Mutating a helical minibinder against 6-carboxy-5,6,7,8-tetrahydropterin synthase

The starting design was an 82-residue minibinder that lay with its first two helices against 6-carboxy-5,6,7,8-tetrahydropterin synthase from Acidobacteriota. Every structure and every verdict on binding here was computed, not measured.

Target sequence: MIYLTRRAEFSASHYYHSPALSPEENKRLYGKCNNPHGHGHNYVLEVTVRGEVDGRSGMVVDLKQLKEVLHCEVLEVLDHRFLNEEVPVFRHLIPTTENLAVEIWRMLAPKLAFCELHRIRLYETPDLYVDYFGPEDGPAVAKDIAGPSLSRRAGTCSG

Starting binder sequence: MTRERRKELRALLGIYGGLYYGLGNRAYEEMKRAEKAGDKEEAARAEAMEVKLFEAYRRAMNITDDIDAVRELIEVLREAAQ

Folding the sequences together gives this model.
Amino acid sequence: MIYLTRRAEFSASHYYHSPALSPEENKRLYGKCNNPHGHGHNYVLEVTVRGEVDGRSGMVVDLKQLKEVLHCEVLEVLDHRFLNEEVPVFRHLIPTTENLAVEIWRMLAPKLAFCELHRIRLYETPDLYVDYFGPEDGPAVAKDIAGPSLSRRAGTCSG
Amino acid sequence: MTRERRKELRALLGIYGGLYYGLGNRAYEEMKRAEKAGDKEEAARAEAMEVKLFEAYRRAMNITDDIDAVRELIEVLREAAQ
Repeated sequence: MIYLTRRAEFSASHYYHSPALSPEENKRLYGKCNNPHGHGHNYVLEVTVRGEVDGRSGMVVDLKQLKEVLHCEVLEVLDHRFLNEEVPVFRHLIPTTENLAVEIWRMLAPKLAFCELHRIRLYETPDLYVDYFGPEDGPAVAKDIAGPSLSRRAGTCSG
Repeated sequence: MTRERRKELRALLGIYGGLYYGLGNRAYEEMKRAEKAGDKEEAARAEAMEVKLFEAYRRAMNITDDIDAVRELIEVLREAAQ
């Protein structure tokens, strides 16, 4: 069993606000992260897949295909975006590092039928990361019903 | 509830979660398309559906052992299919 990790970077801005809390409670809980003008991070994303080495190719995964899926389904959607307004799910979910890691898994899993997604590791800063290993009870994500890609770049991204 | 039954419920909620996520993204694109076309009534309708679908997504991801909550989430799918 081989574990292969591909690393990518993207920049995004956000702020934290819970509609279940008063303005004062939001400021107390989130501090500087509650600023409605937002703040940004240079995220580092590590996508780990696993499998056996294919005897014909000597590879666990087609690296070009993995790169294209990562670019089209995640980077094109998140990079240089204000998450709270420009990424549909984050209009309705607080864009914490934890939630972002879960949503990145949701973006990738339907498009990775050719390999087994093992872990999302997402760094908000060089010293702080979150690991997500997918849903605990297995298969969960319907592959062909994830909806259209939200990519804004033409060219290499299909979908 | 048994361990096996709990696993089945979580797997089902994961599938429904994926459906809500995909339908929510589609409703978002419909909303943006309607806004660009200046069709305010259609944009508002699509936004209302997008809100419902992403709320259903959030609920599906937070429910672990509640079959009645699953029934409520199925009703959201019926509405979205119309």

Binder helix 2 set F54 against target P88, V89 and H92, while its E47 and E50 formed salt bridges with target R91 and its Y57 hydrogen-bonded to target E103. Helix 1 touched target P88, V89 and R91, along with D137, I145 and L150 toward the target's C-terminus.

The first variant changed M to L at position 61, where the helix 2 methionine had rested on target R106. Predicted affinity stood about level with that of the starting design, which remained the template, the best design so far and the basis for the next variant. Leucine only grazed target L93 and E103, suggesting that the methionine's contact contributed little.

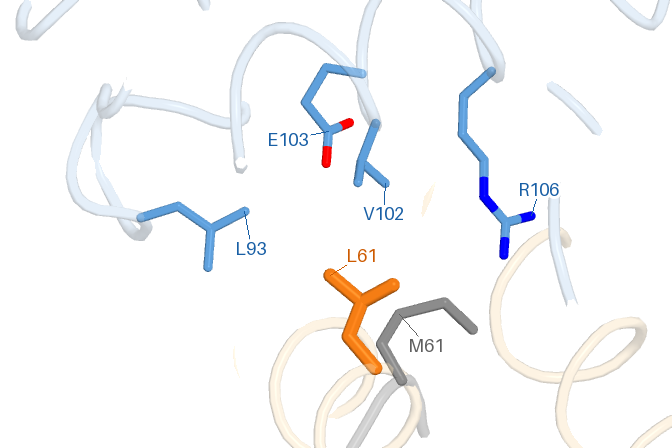
M to L at position 61 beside target L93, V102, E103 and R106, with the old side chain gray, the new one orange and target residues blue. Only one of the repeated predictions is pictured each time, with dashes for its possible hydrogen bonds; the description keeps to bonds found in a majority of the models.

The mutation E to D at position 72 shortened a helix 3 side chain that had no lasting contact with the target. Modelled binding was essentially unaffected, and the template was kept. Aspartate retained the charge and likewise found no partner.

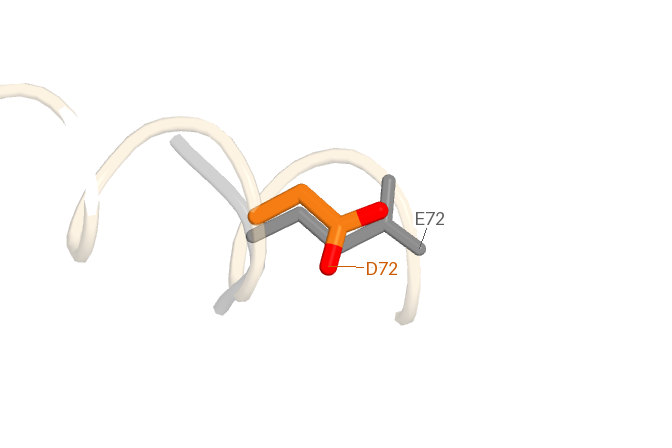
E to D at position 72, with no target residue near enough to draw.

The next variant combined G to L at position 17 in helix 1 with R to D at position 58 in helix 2. The glycine had only brushed target R106, and the arginine target H92. The predicted interface score was far better, and this variant became the template. In a different pose, binder L17 packed against target M107 and binder D58 formed a salt bridge with target R106. Added hydrophobic contact and complementary charge could both have helped, but neither mutation was tested alone.

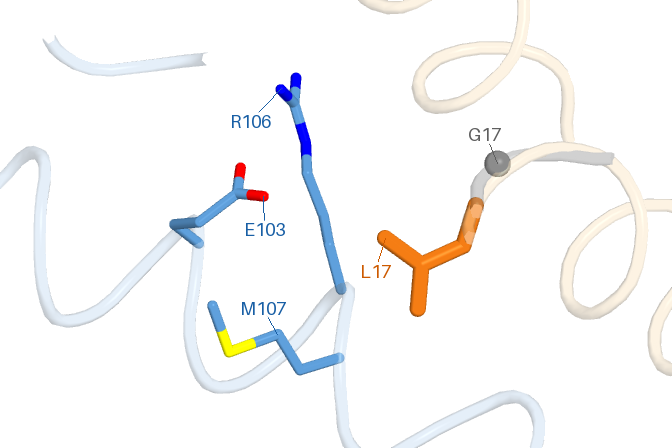
G to L at position 17 near target E103, R106 and M107, with the old binder laid onto the new pose.

Binder Y20 now lay against target P88 and hydrogen-bonded to its backbone. After Y to I at position 20, predicted affinity stood far below the template's, so tyrosine stayed. Isoleucine made no stable contact, and the binder sat differently. The shorter, branched side chain probably could not replace an aromatic ring lying against proline.

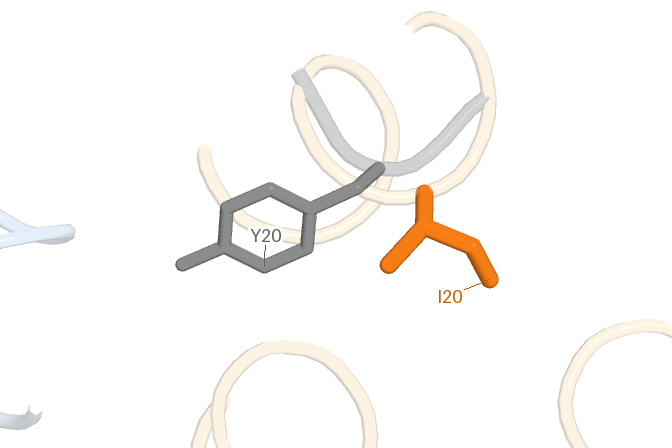
Y to I at position 20, with the old binder laid onto the new pose and no target residue near enough to draw.

Three mutations came together: K to R at position 7, Y to F at position 28 and F to I at position 54. The lysine had grazed target D144, the tyrosine had leaned on target R91, and the phenylalanine had covered target V89, H92 and L93. Modelled binding suffered greatly, and none was kept. No reliable pose emerged; losing the broad ring at position 54 was a plausible cause, though inseparable from the other changes.

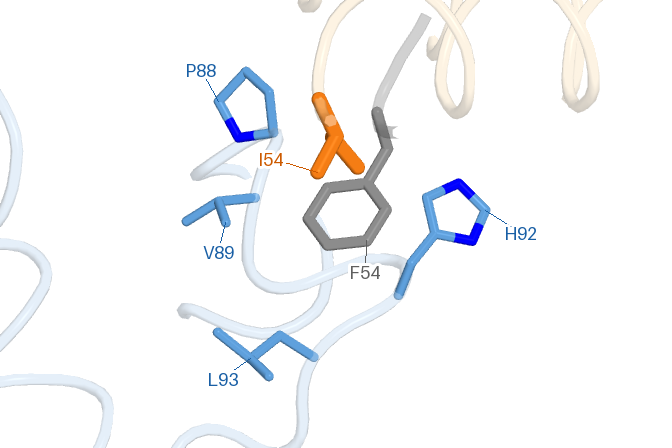
F to I at position 54 beside target P88, V89, H92 and L93.

Changing R to Q at position 10 replaced a helix 1 arginine that formed a salt bridge with target D144. The computed interface score was far worse than the template's, and arginine was retained. The variant could not be placed with confidence, suggesting that the arginine's charge or reach helped anchor this end of the helix.

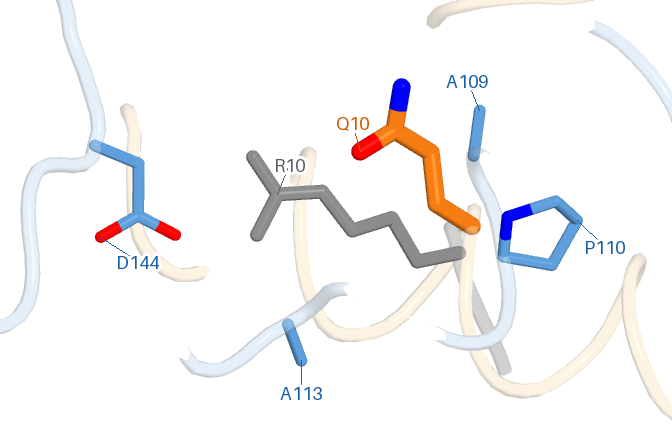
R to Q at position 10, laid onto the earlier pose, with target A109, P110, A113 and D144.

Another variant paired R to N at position 6 with V to A at position 51. The arginine had skimmed target A142, and the valine had packed against target H92. Predicted affinity fell below the template's, and the pair was dropped. The asparagine had no steady partner, the alanine scarcely reached target H92, and a shift in pose broke the hydrogen bond from the binder's G24 backbone to target R91. Looser contact around these two target residues may have been the cost.

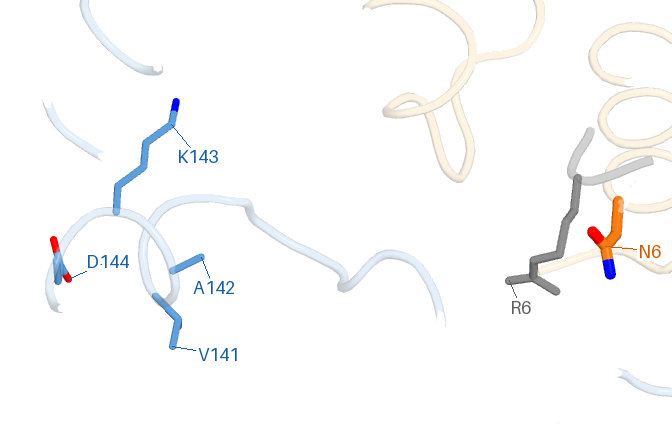
R to N at position 6 near target V141, A142, K143 and D144.

Next came Y to W at position 21, E to L at position 50 and Y to I at position 57. Binder Y21 had nestled among target V77, V87, P88 and M107, both tyrosines had hydrogen-bonded to target E103, and the glutamate had paired with target R91. Binding was predicted to suffer severely, and the template stood. No dependable pose was found, perhaps because the new side chains could not reproduce those polar interactions.

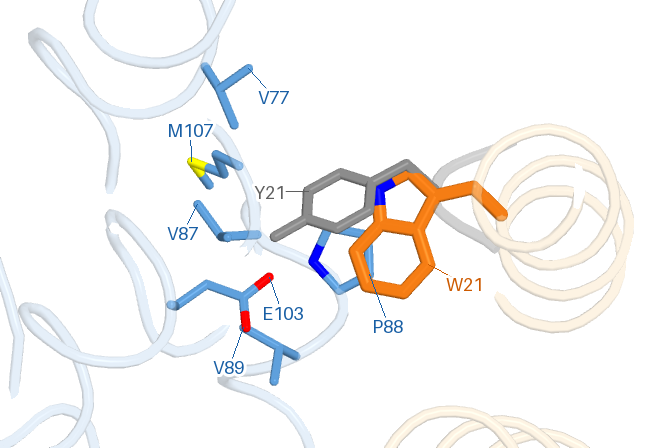
Y to W at position 21, laid onto the earlier pose, with target V77, V87, P88, V89, E103 and M107.

The mutation R to E at position 10 revisited the partner of target D144. The predicted interface score was far worse than the template's, and arginine again stayed. The pose was unresolved. Glutamate might have repelled the aspartate, but neutral glutamine had also fared badly, so loss of arginine was the simpler explanation.

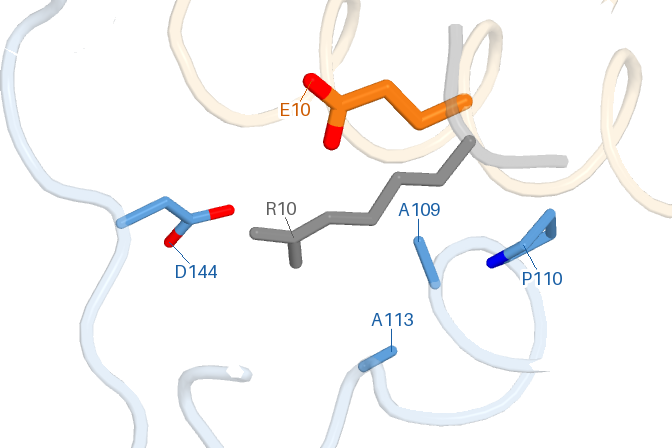
R to E at position 10, laid onto the earlier pose, with target A109, P110, A113 and D144.

Changing I to D at position 63 altered a binder loop residue with no persistent target contact. Predicted affinity rose above the template's, and the mutation was carried forward. Aspartate made no steady contact either, but the pose shifted. Hydrogen bonds formed from the binder's G14 backbone to target K111 and from binder N25 to the target's E86 backbone, while binder Y20 lost its bond to target P88. The effect seemed indirect, and local contacts did not explain it.

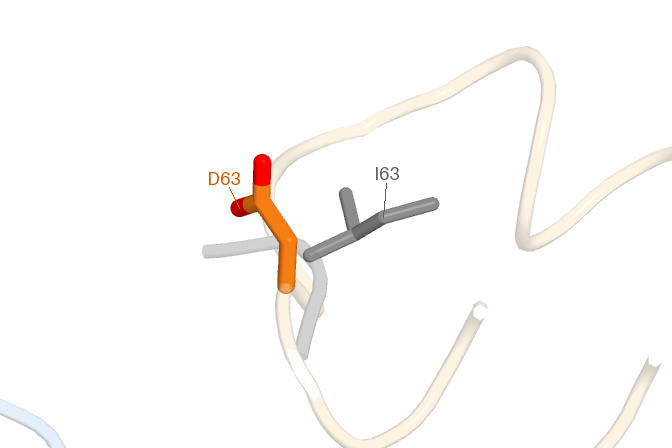
I to D at position 63, with no target residue near enough to draw.

The following variant carried G to D at position 14, N to R at position 25 and F to W at position 54. The glycine had bonded to target K111, the asparagine to target E86 and R91, and the phenylalanine had covered target V89, H92 and L93. Modelled binding suffered heavily, and all three were discarded. Aspartate and tryptophan preserved their predecessors' contacts, but the arginine lay close to target R81, and binder L17 left target M107 as the pose shifted. Repulsion between the arginines was one likely contributor.

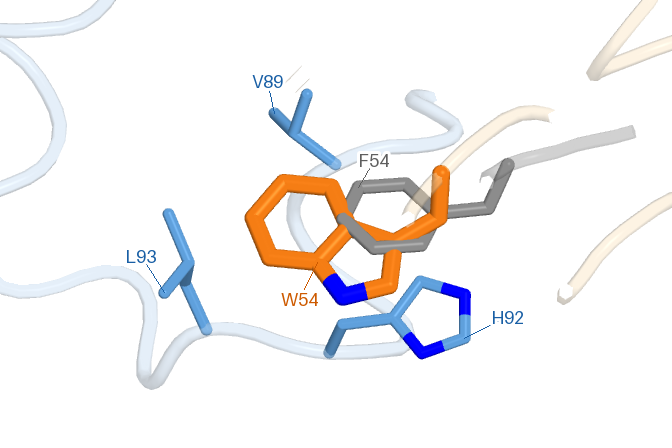
F to W at position 54 beside target V89, H92 and L93.

The mutations R to K at position 6 and E to Q at position 50 were made together. The arginine had no regular partner, whereas the glutamate formed a salt bridge with target R91 and a hydrogen bond with target H92. The computed interface score was worse, and the template was unchanged. Glutamine only brushed those residues, lysine remained unengaged, and the shifted binder lost contacts at G14, L17 and N25. The missing negative charge was the likelier cause.

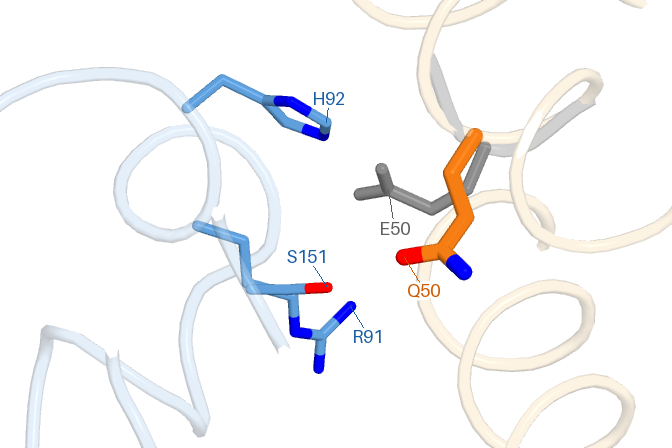
E to Q at position 50 near target R91, H92 and S151, with the old binder laid onto the new pose.

Binder M61 still rested on target R106. After M to Q at position 61, expected affinity stood about level with the template's, and methionine stayed. Glutamine packed against the same arginine, although a shift cost binder G14 its bond to target K111. The position apparently tolerated polar and nonpolar side chains alike.

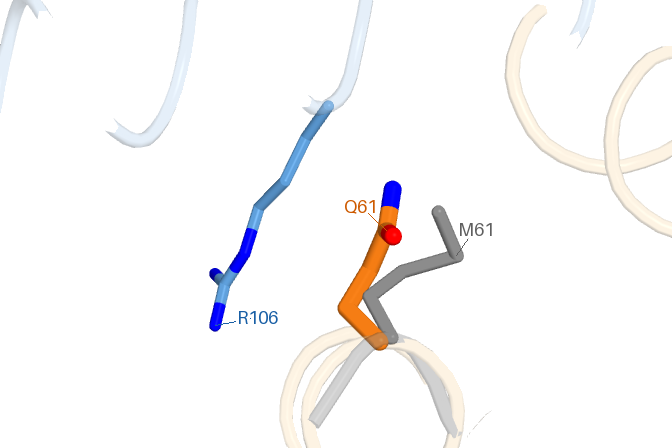
M to Q at position 61 beside target R106, with the old binder laid onto the new pose.

Another variant joined L to K at position 13, G to S at position 24 and T to P at position 64. The leucine had touched target P110, the glycine backbone had bonded to target R91, and the loop threonine had no stable contact. Predicted binding improved, making this the template. Lysine had no steady partner, serine packed against target P88 and hydrogen-bonded to R91, and proline met target P135. In the shifted pose, binder R6 paired with target D137 and binder R10 lay on target A109 and P110, while the bonds to target K111 and E86 disappeared. The new contacts presumably outweighed those losses, though no single mutation could be credited.

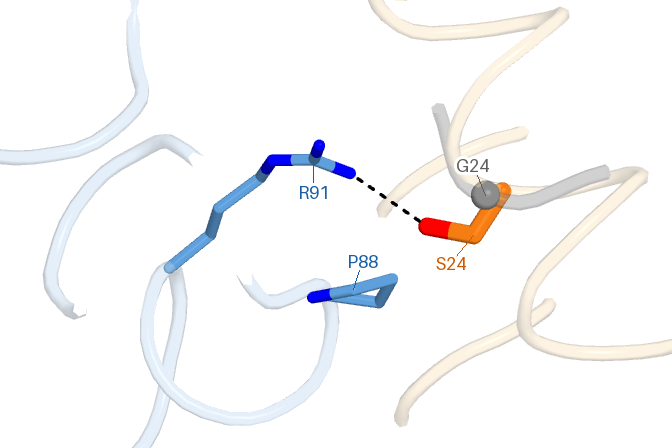
G to S at position 24 beside target P88 and R91, with the old binder laid onto the new pose.

Changing N to D at position 25 put a charge where asparagine had touched target P88 and hydrogen-bonded to target R91. The predicted interface score was about equal to the template's, so asparagine remained. Aspartate formed a salt bridge with the same arginine, apparently an even exchange for the earlier contacts.

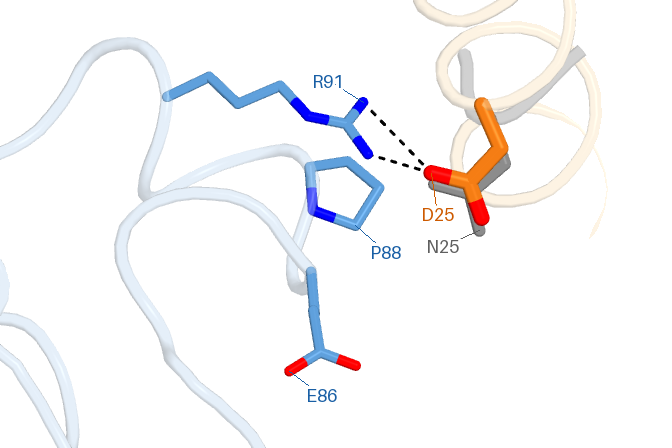
N to D at position 25 near target E86, P88 and R91.

In helix 2, E to Q at position 47 accompanied V to Q at position 51. By now the glutamate had no lasting contact, and the valine only grazed target H92. Computed affinity stood roughly level with the template's, and neither was adopted. Binder Q51 packed against and hydrogen-bonded to that histidine, but binder R6 lost its salt bridge to target D137, possibly cancelling the gain.

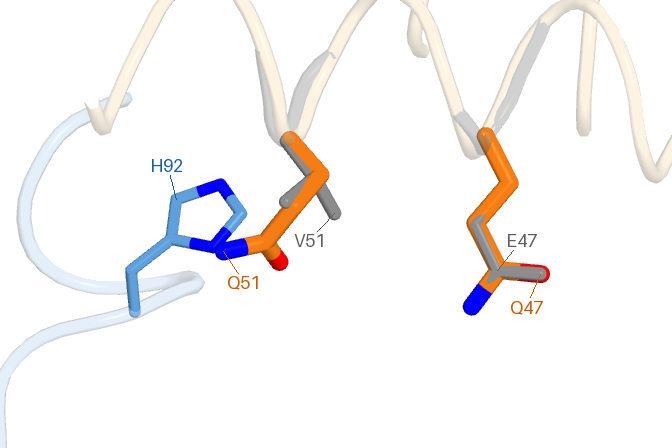
V to Q at position 51 and E to Q at position 47 with target H92, the old binder laid onto the new pose.

A further variant combined Y to V at position 21, E to K at position 35 and E to D at position 55. The tyrosine had sat among target V77, V87, P88 and M107 while bonding to target E103; neither glutamate had a steady partner. Modelled binding suffered, and the template was kept. Valine merely brushed target P88, the other new residues stayed unengaged, and binder L17 lost contact with target R106. Removing the large ring was the most probable cause.

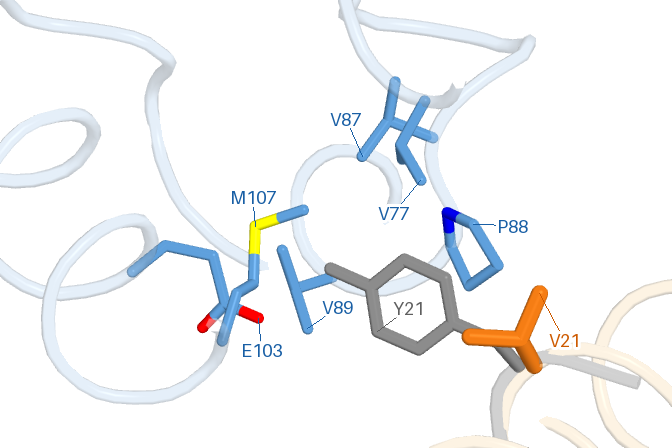
Y to V at position 21 among target V77, V87, P88, V89, E103 and M107.

The best design overall therefore carried K13, L17, S24, D58, D63 and P64. Its interface was modelled with confidence, and its predicted binding was far better than the starting design's.

Final binder sequence: MTRERRKELRALKGIYLGLYYGLSNRAYEEMKRAEKAGDKEEAARAEAMEVKLFEAYDRAMNDPDDIDAVRELIEVLREAAQ

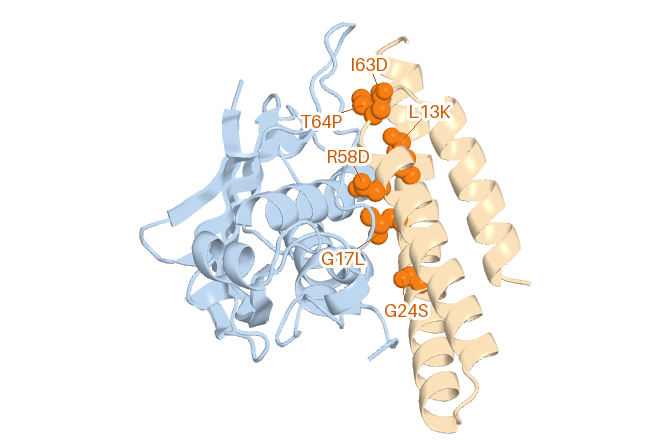
The whole final complex, with the target pale blue, the binder pale orange and side chains that differ from the start as orange spheres.

Against this target, the predictions favored an aromatic center: binder Y20 on target P88 and V89, binder Y21 among target V77, V87, P88 and M107, and binder F54 across target V89, H92 and L93, with a leucine at binder position 17 on target M107. Around it they favored polar partners for the target's charges. Binder Y21 and Y57 bonded to target E103, binder E50, S24 and N25 engaged target R91, and binder D58 paired with target R106. They also preferred arginine at binder position 10 and aspartate at 63, while positions 61 and 72 tolerated the changes tried. They disfavored replacing binder R10 or Y20 and, on the less certain evidence of combined mutations, shrinking the other central aromatics, neutralizing binder E50 or placing a positive charge at position 25 near target R81.